Scientist: The target is a DUF7253 domain-containing protein, with this sequence: MSRFYGAIGFARQEQTAPGVYSDTIVEKDYRGELIQNMVRWDSKDSVNDDMRISNTLSIIADPYSQNHISEMRYVVWLGKKWKITSVTVERPRLKLELGGLYQ

The starting nanobody, numbered sequentially along its chain, is: EVQLQASGGGLVQAGGSLRLSCAASRSLFRGYTLGWYRQAPGKQRELVASINNDGLRIYPDSVKGRFAISRDNAENTVYLQMNSLKPEDTAVYYCNTADYNGREFWGQGTQVTVSS

Here is the predicted structure of the unmutated complex.
């Protein structure tokens, strides 16, 4: 379990003209705890294949994140944007499941 | 106008599983969020799972680890897999969809009863 401090990206949809919508990214910083297991690779494999990535992040929620859960898209970690695939509300925290890279 | 039909409810023993389905009467719009709600007698309707157009799934703590929502856009259907059911999960379950403007469409409910 590792301490986390980093950005979370939200995509807010805005109407820029009648019937025309675009997404605006809002990034805000959050504190929390990242649970990470070591990577287990099986590409033929590997001598060291006894580990798995469990990419779960528990953040301390604020009013913005609580009101914009459906807009959550990615977590910035290790210089990359990681897609958020699931959110469980565990007040006062949000538990985020991370998947692959965010496009 | 969209009509939603929820099905799959029934009587099940505690610890059991059920899978609910919600089918749309016609093709749904890509911009819609889909959700499952439940209402027990004397209580307000509460969210148990939702999934947005990008596939983000949202759950309350009360069902964490036990319920899973999924959608099949080709069949205009959303599913709720309910595992490790408890008597407190007894309720009428409703599916809904909401568009970008917040307009909601609700299905008729399906009864889920969990006996101890």
């Amino acid at each position: 379990m590792s301490r986390f401090y980093g950005a979370i990206g939200f995509a807010r949809q805005e109407q820029t003209a009648p019937g025309v919508y675009s997404d605006t990214i809002v990034e805000k910083d959050y504190r929390g705890e990242l649970i990470q297991n070591m990577v287990r690779w099986d590409s033929k494999d590997s001598v060291n294949d006894d580990m798995r990535i469990s990419n779960t992040l528990s953040i301390i929620a604020d009013p913005y994140s609580q009101n914009h859960i459906s807009e959550m898209r990615y977590v910035v970690w290790l210089g990359k944007k990681w897609k958020i695939t699931s959110v469980t509300v565990e007040r006062p925290r949000l538990k985020l499941e991370l998947g692959g890279l965010y496009q | 106008e969209v009509q939603l039909q929820a099905s799959g409810g029934g009587l099940v023993q505690a610890g059991g599983s059920l899978r609910l389905s919600c089918a749309a009467s016609r093709s749904l719009f890509r911009g819609y969020t889909l959700g499952w709600y439940r209402q027990a007698p004397g209580k307000q309707r509460e969210l148990v799972a939702s999934i947005n157009n990008d596939g983000l799934r949202i759950y309350p703590d009360s069902v964490k680890g036990r319920f899973a929502i999924s959608r099949d856009n080709a069949e205009n259907t959303v599913y709720l897999q309910m595992n490790s059911l408890k008597p407190e999960d007894t309720a009428v379950y409703y599916c809904n969809t909401a568009d970008y403007n917040g307009r909601e469409f609700w299905g008729q409910g399906t009864q889920v009863t969990v006996s101890s």

Colleague: All structures and outcomes here come from computational prediction, not from measurement.

Scientist: In the first round, does L56Y+I58L+Y100N strengthen the nanobody's hold on the target?

Colleague: No, predicted binding gets much weaker, so the starting design remains the parent, our best so far. Its CDR2 residue L56 nestles against target S70, I84, T85 and S86, and I58 meets target I69, while Y100 in CDR3 has no lasting contact. The variant cannot be placed reliably. Tyrosine may crowd position 56, but the mutations can't be judged separately.

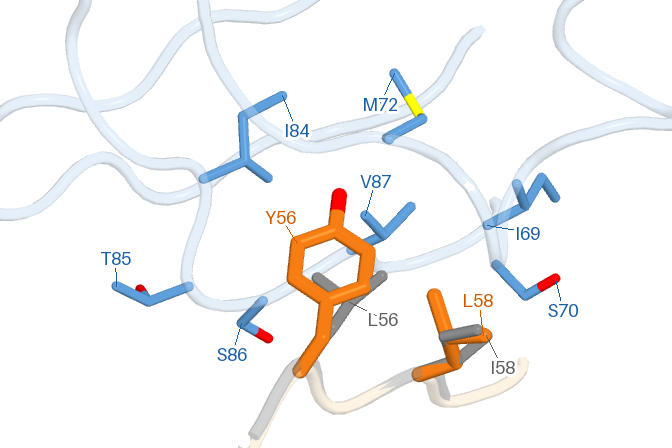
L56Y and I58L laid onto the parent's pose near target I69, S70 and I84 to V87, with old side chains gray, new ones orange and target residues blue. These views use one predicted model apiece and draw its polar contacts as dashes; a bond that most other predictions lack is treated as absent in the text.

Scientist: Is binding enhanced by R57Y?

Colleague: No, it is predicted to be essentially unaltered, and the parent stays. Either residue at this CDR2 position hydrogen-bonds backbone to backbone with target T85 and V87, the way neighbouring strands pair. Tyrosine also leans on target S86, and binder D54 settles against target R73, with no net benefit.

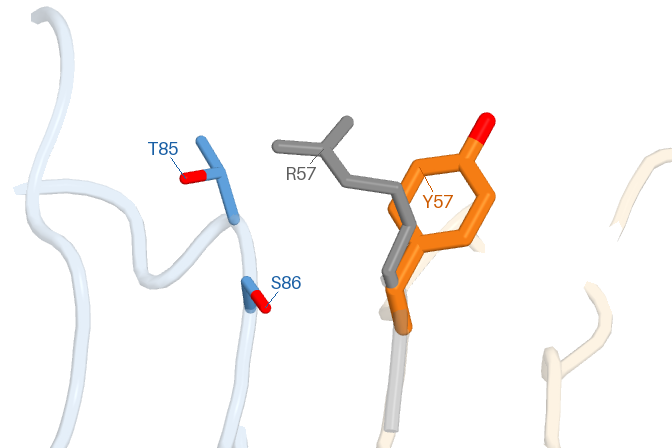
R57Y beside target T85 and S86.

Scientist: Before I put R57L on the order sheet, does it hurt binding?

Colleague: No, it is predicted to help greatly, and this becomes the parent. Leucine keeps the backbone pairing and rests on target S86, while binder D54 lies against target R73. Hydrogen bonds also appear from binder Y32 to the backbone of target S70, and from binder K64 to target S86. Tyrosine reached S86 too, so I infer that leucine's compact, nonpolar shape lets the surrounding interface fit better.

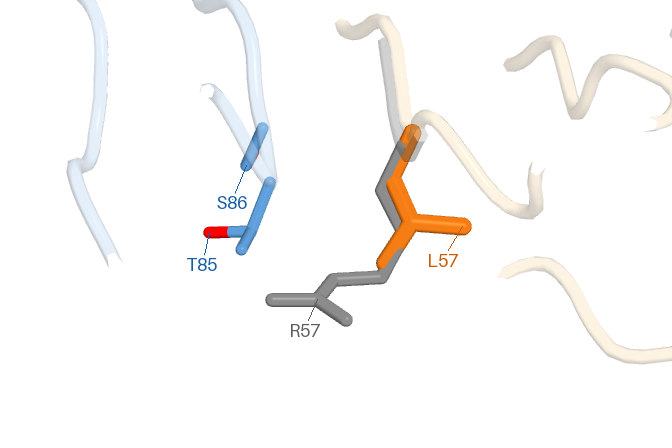
R57L beside target T85 and S86.

Scientist: How is the favourability of binding affected by Y32D+L56Y+N101H?

Colleague: It goes down sharply in the prediction, so we keep the parent. There, Y32 in CDR1 hydrogen-bonds to target S70 and R73, L56 contacts target S70 and I84 through V87, and N101 in CDR3 has no regular partner. No dependable arrangement emerges for the variant. L56Y again looks suspect, though losing Y32 could matter too.

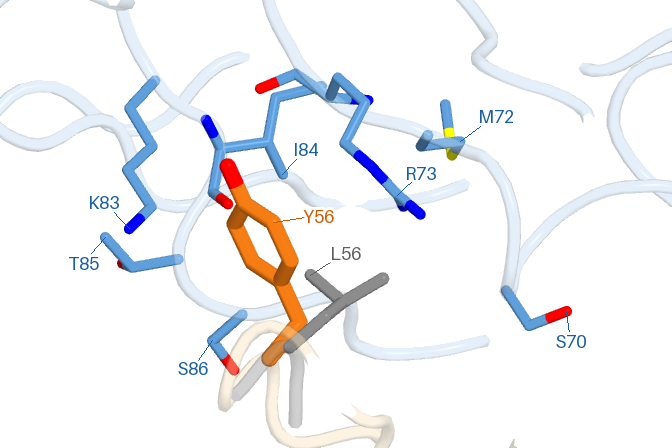
L56Y laid onto the parent's pose near target S70, M72 and K83 to S86.

Scientist: Assume F29S+L34M+N101G were introduced. Is binding predicted to drop?

Colleague: No, it's predicted to rise, and all three mutations join the parent. Positions 29 and 34 in CDR1 and 101 in CDR3 make no persistent contact before or after, so contacts don't explain the gain. Loop shape or flexibility may change, but no single mutation can take the credit.

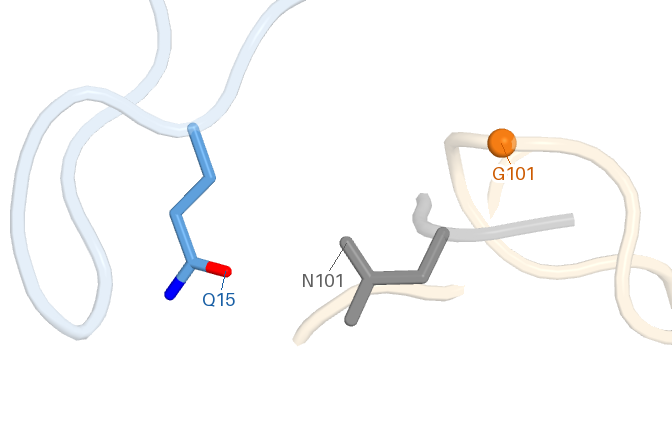
N101G with target Q15 nearby.

Scientist: Does R30D+G31L+D54S strengthen the hold?

Colleague: No, predicted binding gets weaker, and the parent stands. CDR1 positions 30 and 31 stay clear of the target. In CDR2, D54 lies against target R73, which serine only grazes, and binder L56 loses touch with target V87. Any of the mutations could contribute.

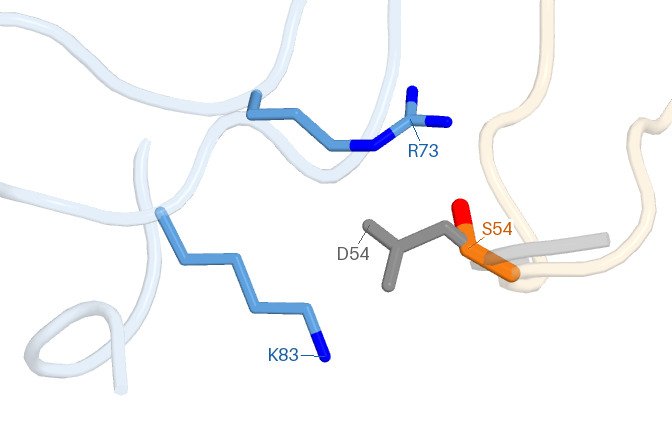
D54S near target R73 and K83.

Scientist: Is binding enhanced by D54S alone?

Colleague: No, it is diminished in the model, so D54 stays. Again the contact with target R73 nearly vanishes. Aspartate's negative charge plausibly suits that arginine, with which it forms a salt bridge in the starting design, whereas serine is shorter and neutral.

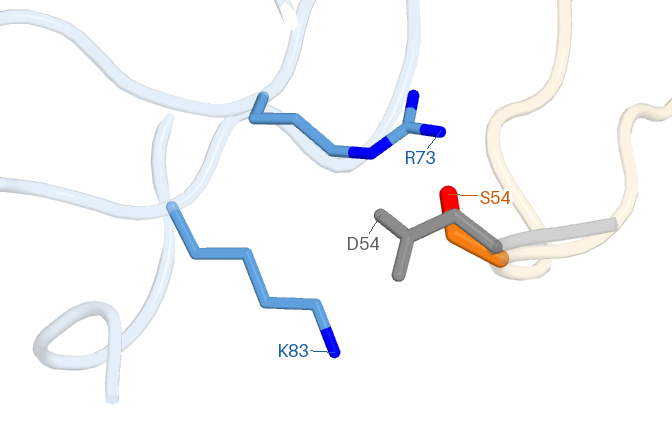
D54S on its own, near target R73 and K83.

Scientist: If I order N52V, does it hurt binding?

Colleague: Yes, binding is predicted to suffer badly, and we leave it out. N52 in CDR2 hydrogen-bonds to the backbone of S70, in a target helix. Valine touches S70 but has no polar group to make that bond, and binder L56 slips off target V87. The hydrogen bond seems valuable in this parent.

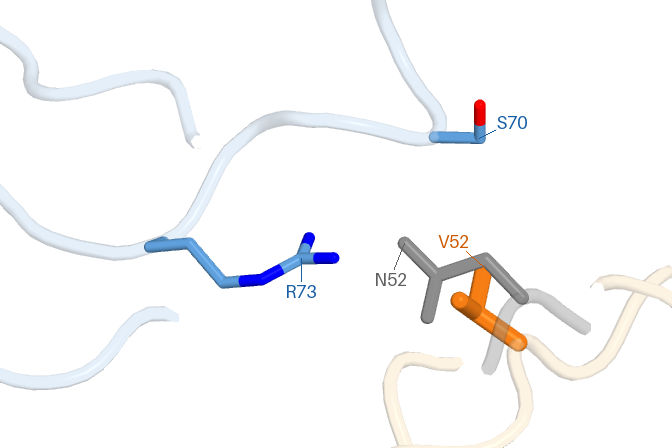
N52V near target S70 and R73.

Scientist: What happens to the favourability of binding with N52V+D54S+E104Q?

Colleague: It is predicted to be about unaffected, so the parent remains. V52 again trades the hydrogen bond for simple contact with target S70, but S54 now sits against target R73. Position 104 in CDR3 stays out of the interface. Two individually harmful mutations are tolerated here, perhaps because the loop settles differently, though E104Q might contribute.

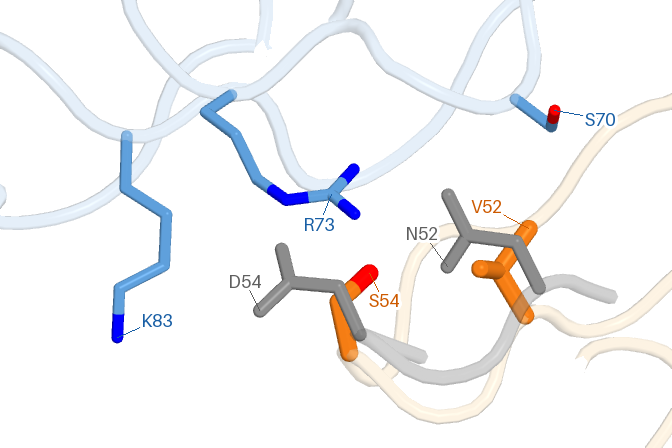
N52V and D54S near target S70, R73 and K83.

Scientist: Assume G31L alone. Is binding predicted to drop?

Colleague: Yes, it's predicted to drop, and we retain G31. Neither residue engages the target, so contacts offer no explanation. Glycine may permit a CDR1 backbone shape that leucine disfavours.

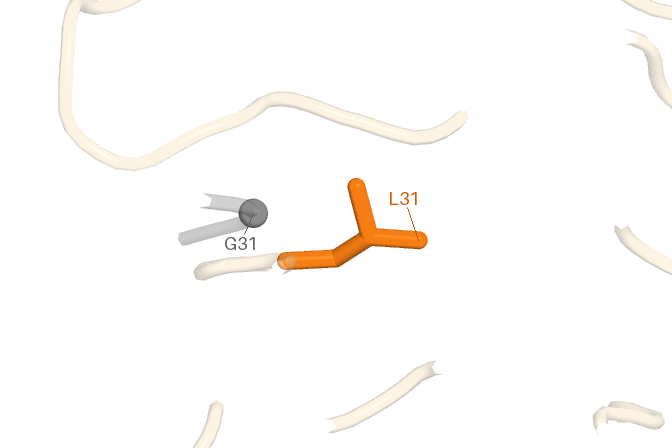
G31L, with no target residue close enough to be drawn.

Scientist: Does T33S strengthen the hold?

Colleague: No, modelled binding gets weaker, so T33 stays. This CDR1 threonine brushes target S70, and serine loses even that. Threonine's extra methyl group may fill a small gap or steady the local backbone.

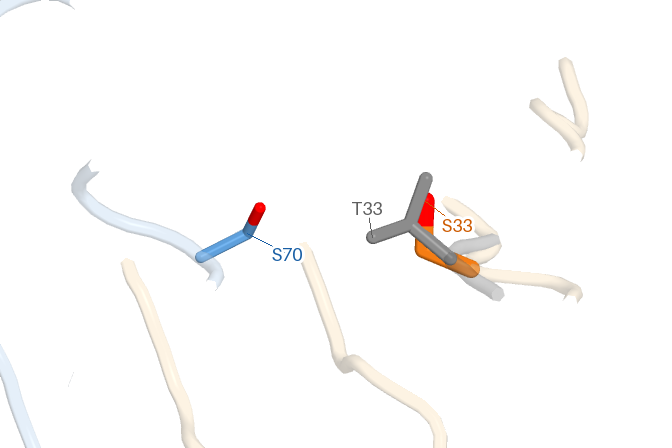
T33S near target S70.

Scientist: Is binding enhanced by Y100H?

Colleague: No, it is predicted to be greatly diminished, and the parent is unchanged. In this parent, Y100 lies against target Q13 and Y21. Histidine keeps those contacts and adds hydrogen bonding to Q13, including its backbone, so the contacts don't explain the loss. Perhaps tyrosine's larger ring covers the patch better, while the more polar histidine costs more to strip of water.

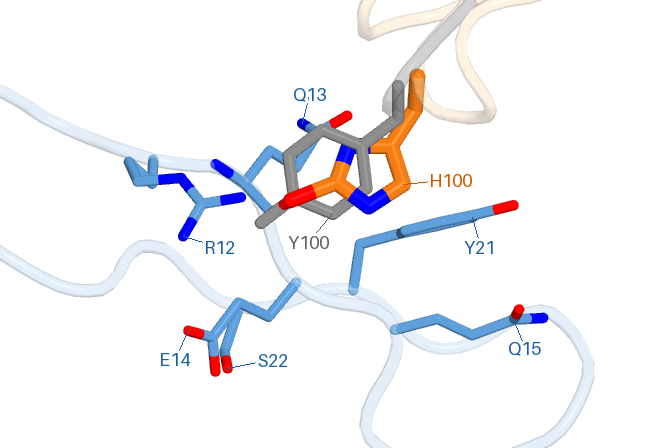
Y100H near target Q13, Y21 and their neighbours.

Scientist: Before I order the reversion L57R, does it hurt binding?

Colleague: Yes, predicted binding suffers heavily, so L57 stays. Arginine preserves the backbone pairing and touches target S86, but binder L56 loses target V87 and binder K64 loses its hydrogen bond to S86. A new salt bridge from binder R30 to target D23 doesn't compensate. This supports the inference that leucine helps its neighbours seat.

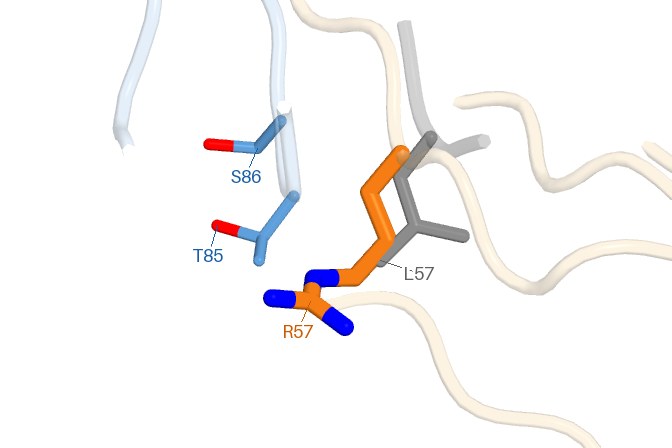
L57R beside target T85 and S86.

Scientist: How does N52Q affect the favourability of binding?

Colleague: It is predicted to fall steeply, and we keep N52. Asparagine hydrogen-bonds to the backbone of target S70, whereas with glutamine the modelled placement becomes uncertain. Both carry an amide, so glutamine's extra length is the likely problem.

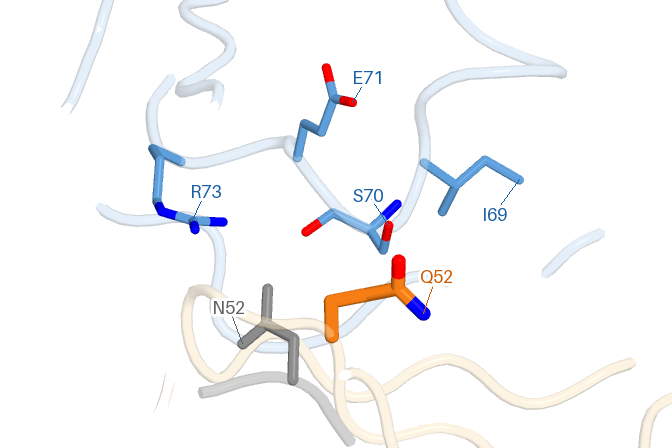
N52Q laid onto the parent's pose near target I69, S70, E71 and R73.

Scientist: Suppose we introduce G31L+N52V+D54S. Is binding predicted to drop?

Colleague: No, it's predicted to stay about level, which leaves the parent in place. L31 remains away from the target, V52 touches target S70 without the hydrogen bond, and S54 maintains contact with target R73. Each mutation is harmful alone. With V52 and S54 now tolerated together in two backgrounds, I suspect they compensate for each other.

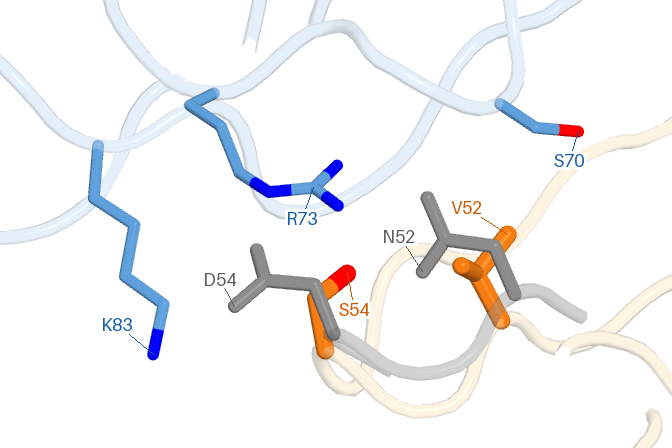
N52V and D54S near target S70, R73 and K83.

Scientist: Does L57V+Y59H+Y100G strengthen the hold?

Colleague: No, predicted binding gets far weaker, and none is carried forward. V57 keeps leucine's contacts. H59 in CDR2 retains tyrosine's backbone pairing with target V87 and V89, adding contact and a hydrogen bond with target T88. G100, however, loses target Y21 and scarcely reaches Q13. Binder K64 gives up its bond to target S86, while salt bridges form from K64 to target E97 and from binder R30 to target D23. Losing the ring at 100 is a plausible cause, given Y100H, but it isn't isolated.

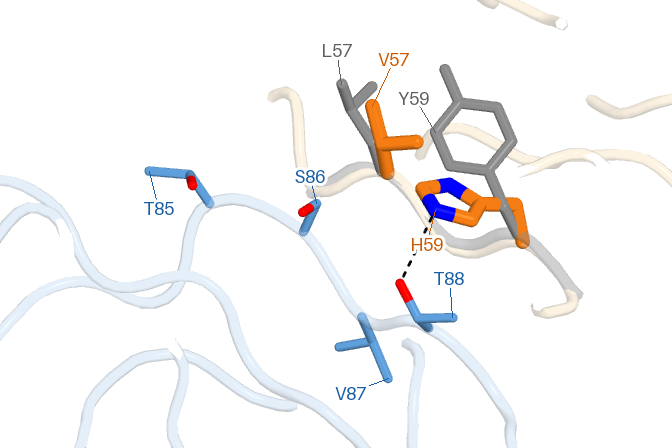
L57V and Y59H along target T85 to T88.

Scientist: Is binding enhanced by R30K+G55L+Y59L?

Colleague: No, it is sharply diminished in the prediction, so the parent holds. There, R30 has no stable partner, G55 in CDR2 skims target T85, and Y59 pairs with target V87 and V89. The variant finds no convincing position. Replacing glycine might distort the CDR2 turn, though Y59L could also be responsible.

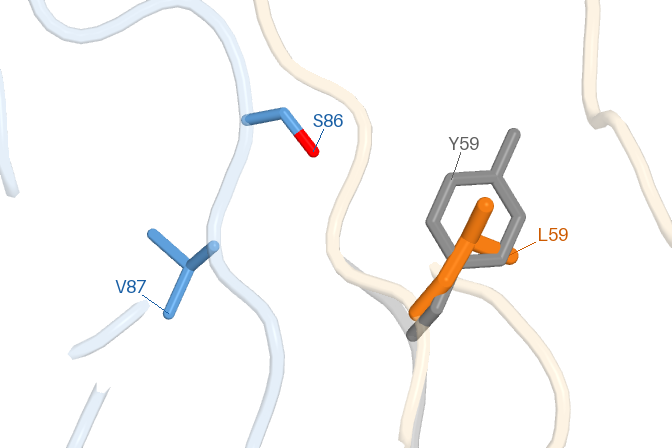
Y59L laid onto the parent's pose near target S86 and V87.

Scientist: Would ordering Y32Q+D54P+L56R hurt binding?

Colleague: Yes, binding is expected to suffer severely, and we stay with the parent. Its Y32 no longer contacts the target consistently, but D54 meets target R73 and L56 sits against target S70 and I84 through V87. The variant's placement is too uncertain to read contacts from. Proline could strain the turn, and arginine could put charge where leucine fits snugly, but their effects can't be separated.

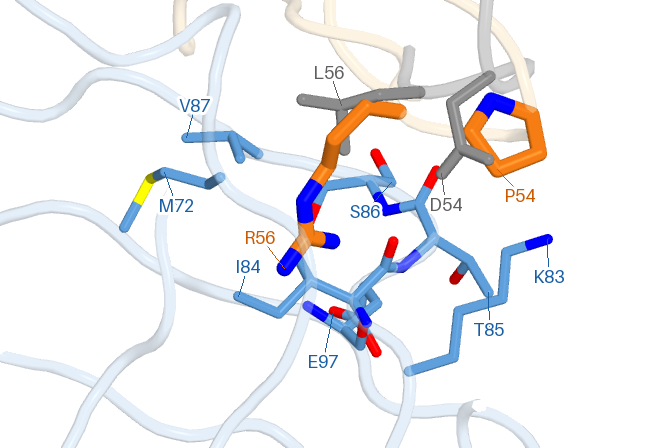
D54P and L56R laid onto the parent's pose near target M72, K83 to V87 and E97.

Scientist: How is the favourability of binding affected by S29A+Y32W+D54E?

Colleague: It is predicted to go down, so these are left out. Positions 29 and 32 remain off the target, and E54 contacts target R73 as aspartate does. The contacts don't reveal the cause, which could be glutamate's length or a change in CDR1.

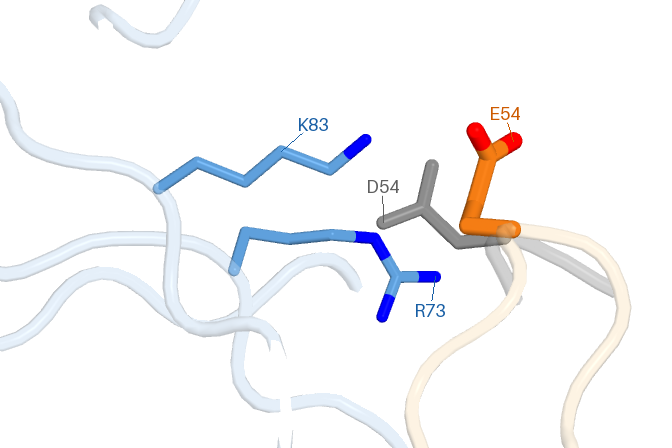
D54E near target R73 and K83.

Scientist: Which design is best overall?

Colleague: The one carrying F29S+L34M+R57L+N101G, with a confidently modelled interface and predicted binding far better than the start: EVQLQASGGGLVQAGGSLRLSCAASRSLSRGYTMGWYRQAPGKQRELVASINNDGLLIYPDSVKGRFAISRDNAENTVYLQMNSLKPEDTAVYYCNTADYGGREFWGQGTQVTVSS

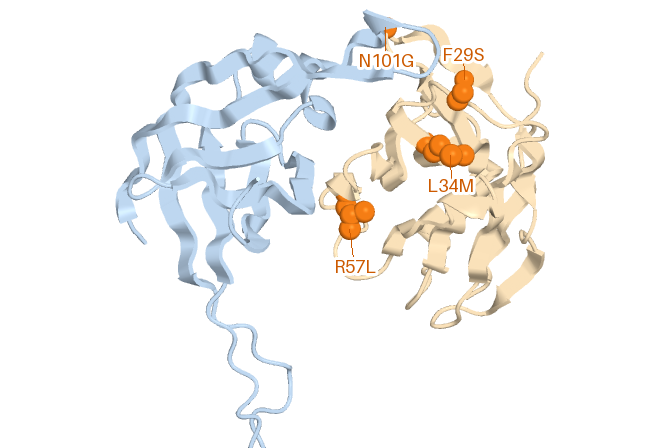
The whole final complex, with the target pale blue, the binder pale orange and side chains that differ from the start as orange spheres.

Scientist: So what does this target want from a binder?

Colleague: The predictions favour backbone pairing of binder L57, Y59 and framework D61 with the target strand at T85, V87 and V89. Position 57 does best with leucine, ahead of arginine or tyrosine. Nonpolar L56 and I58 cover the area around target I69 and S70, with L56 reaching the strand, and framework K64 hydrogen-bonds to target S86 and rests against T88. Binder D61 sits near the like-charged target E90, but no round tests it.

They also favour a short amide at binder 52 for the backbone of target S70, aspartate at 54 beside target R73, and tyrosine at 100 against target Q13 and Y21. Valine at 52 with serine at 54 only breaks even. Keep binder G31 and T33, avoid glutamine at 52 and histidine at 100, and be wary of bulky or charged residues at 56, although those appear only in combinations. Added hydrogen bonds or salt bridges don't guarantee better predicted binding.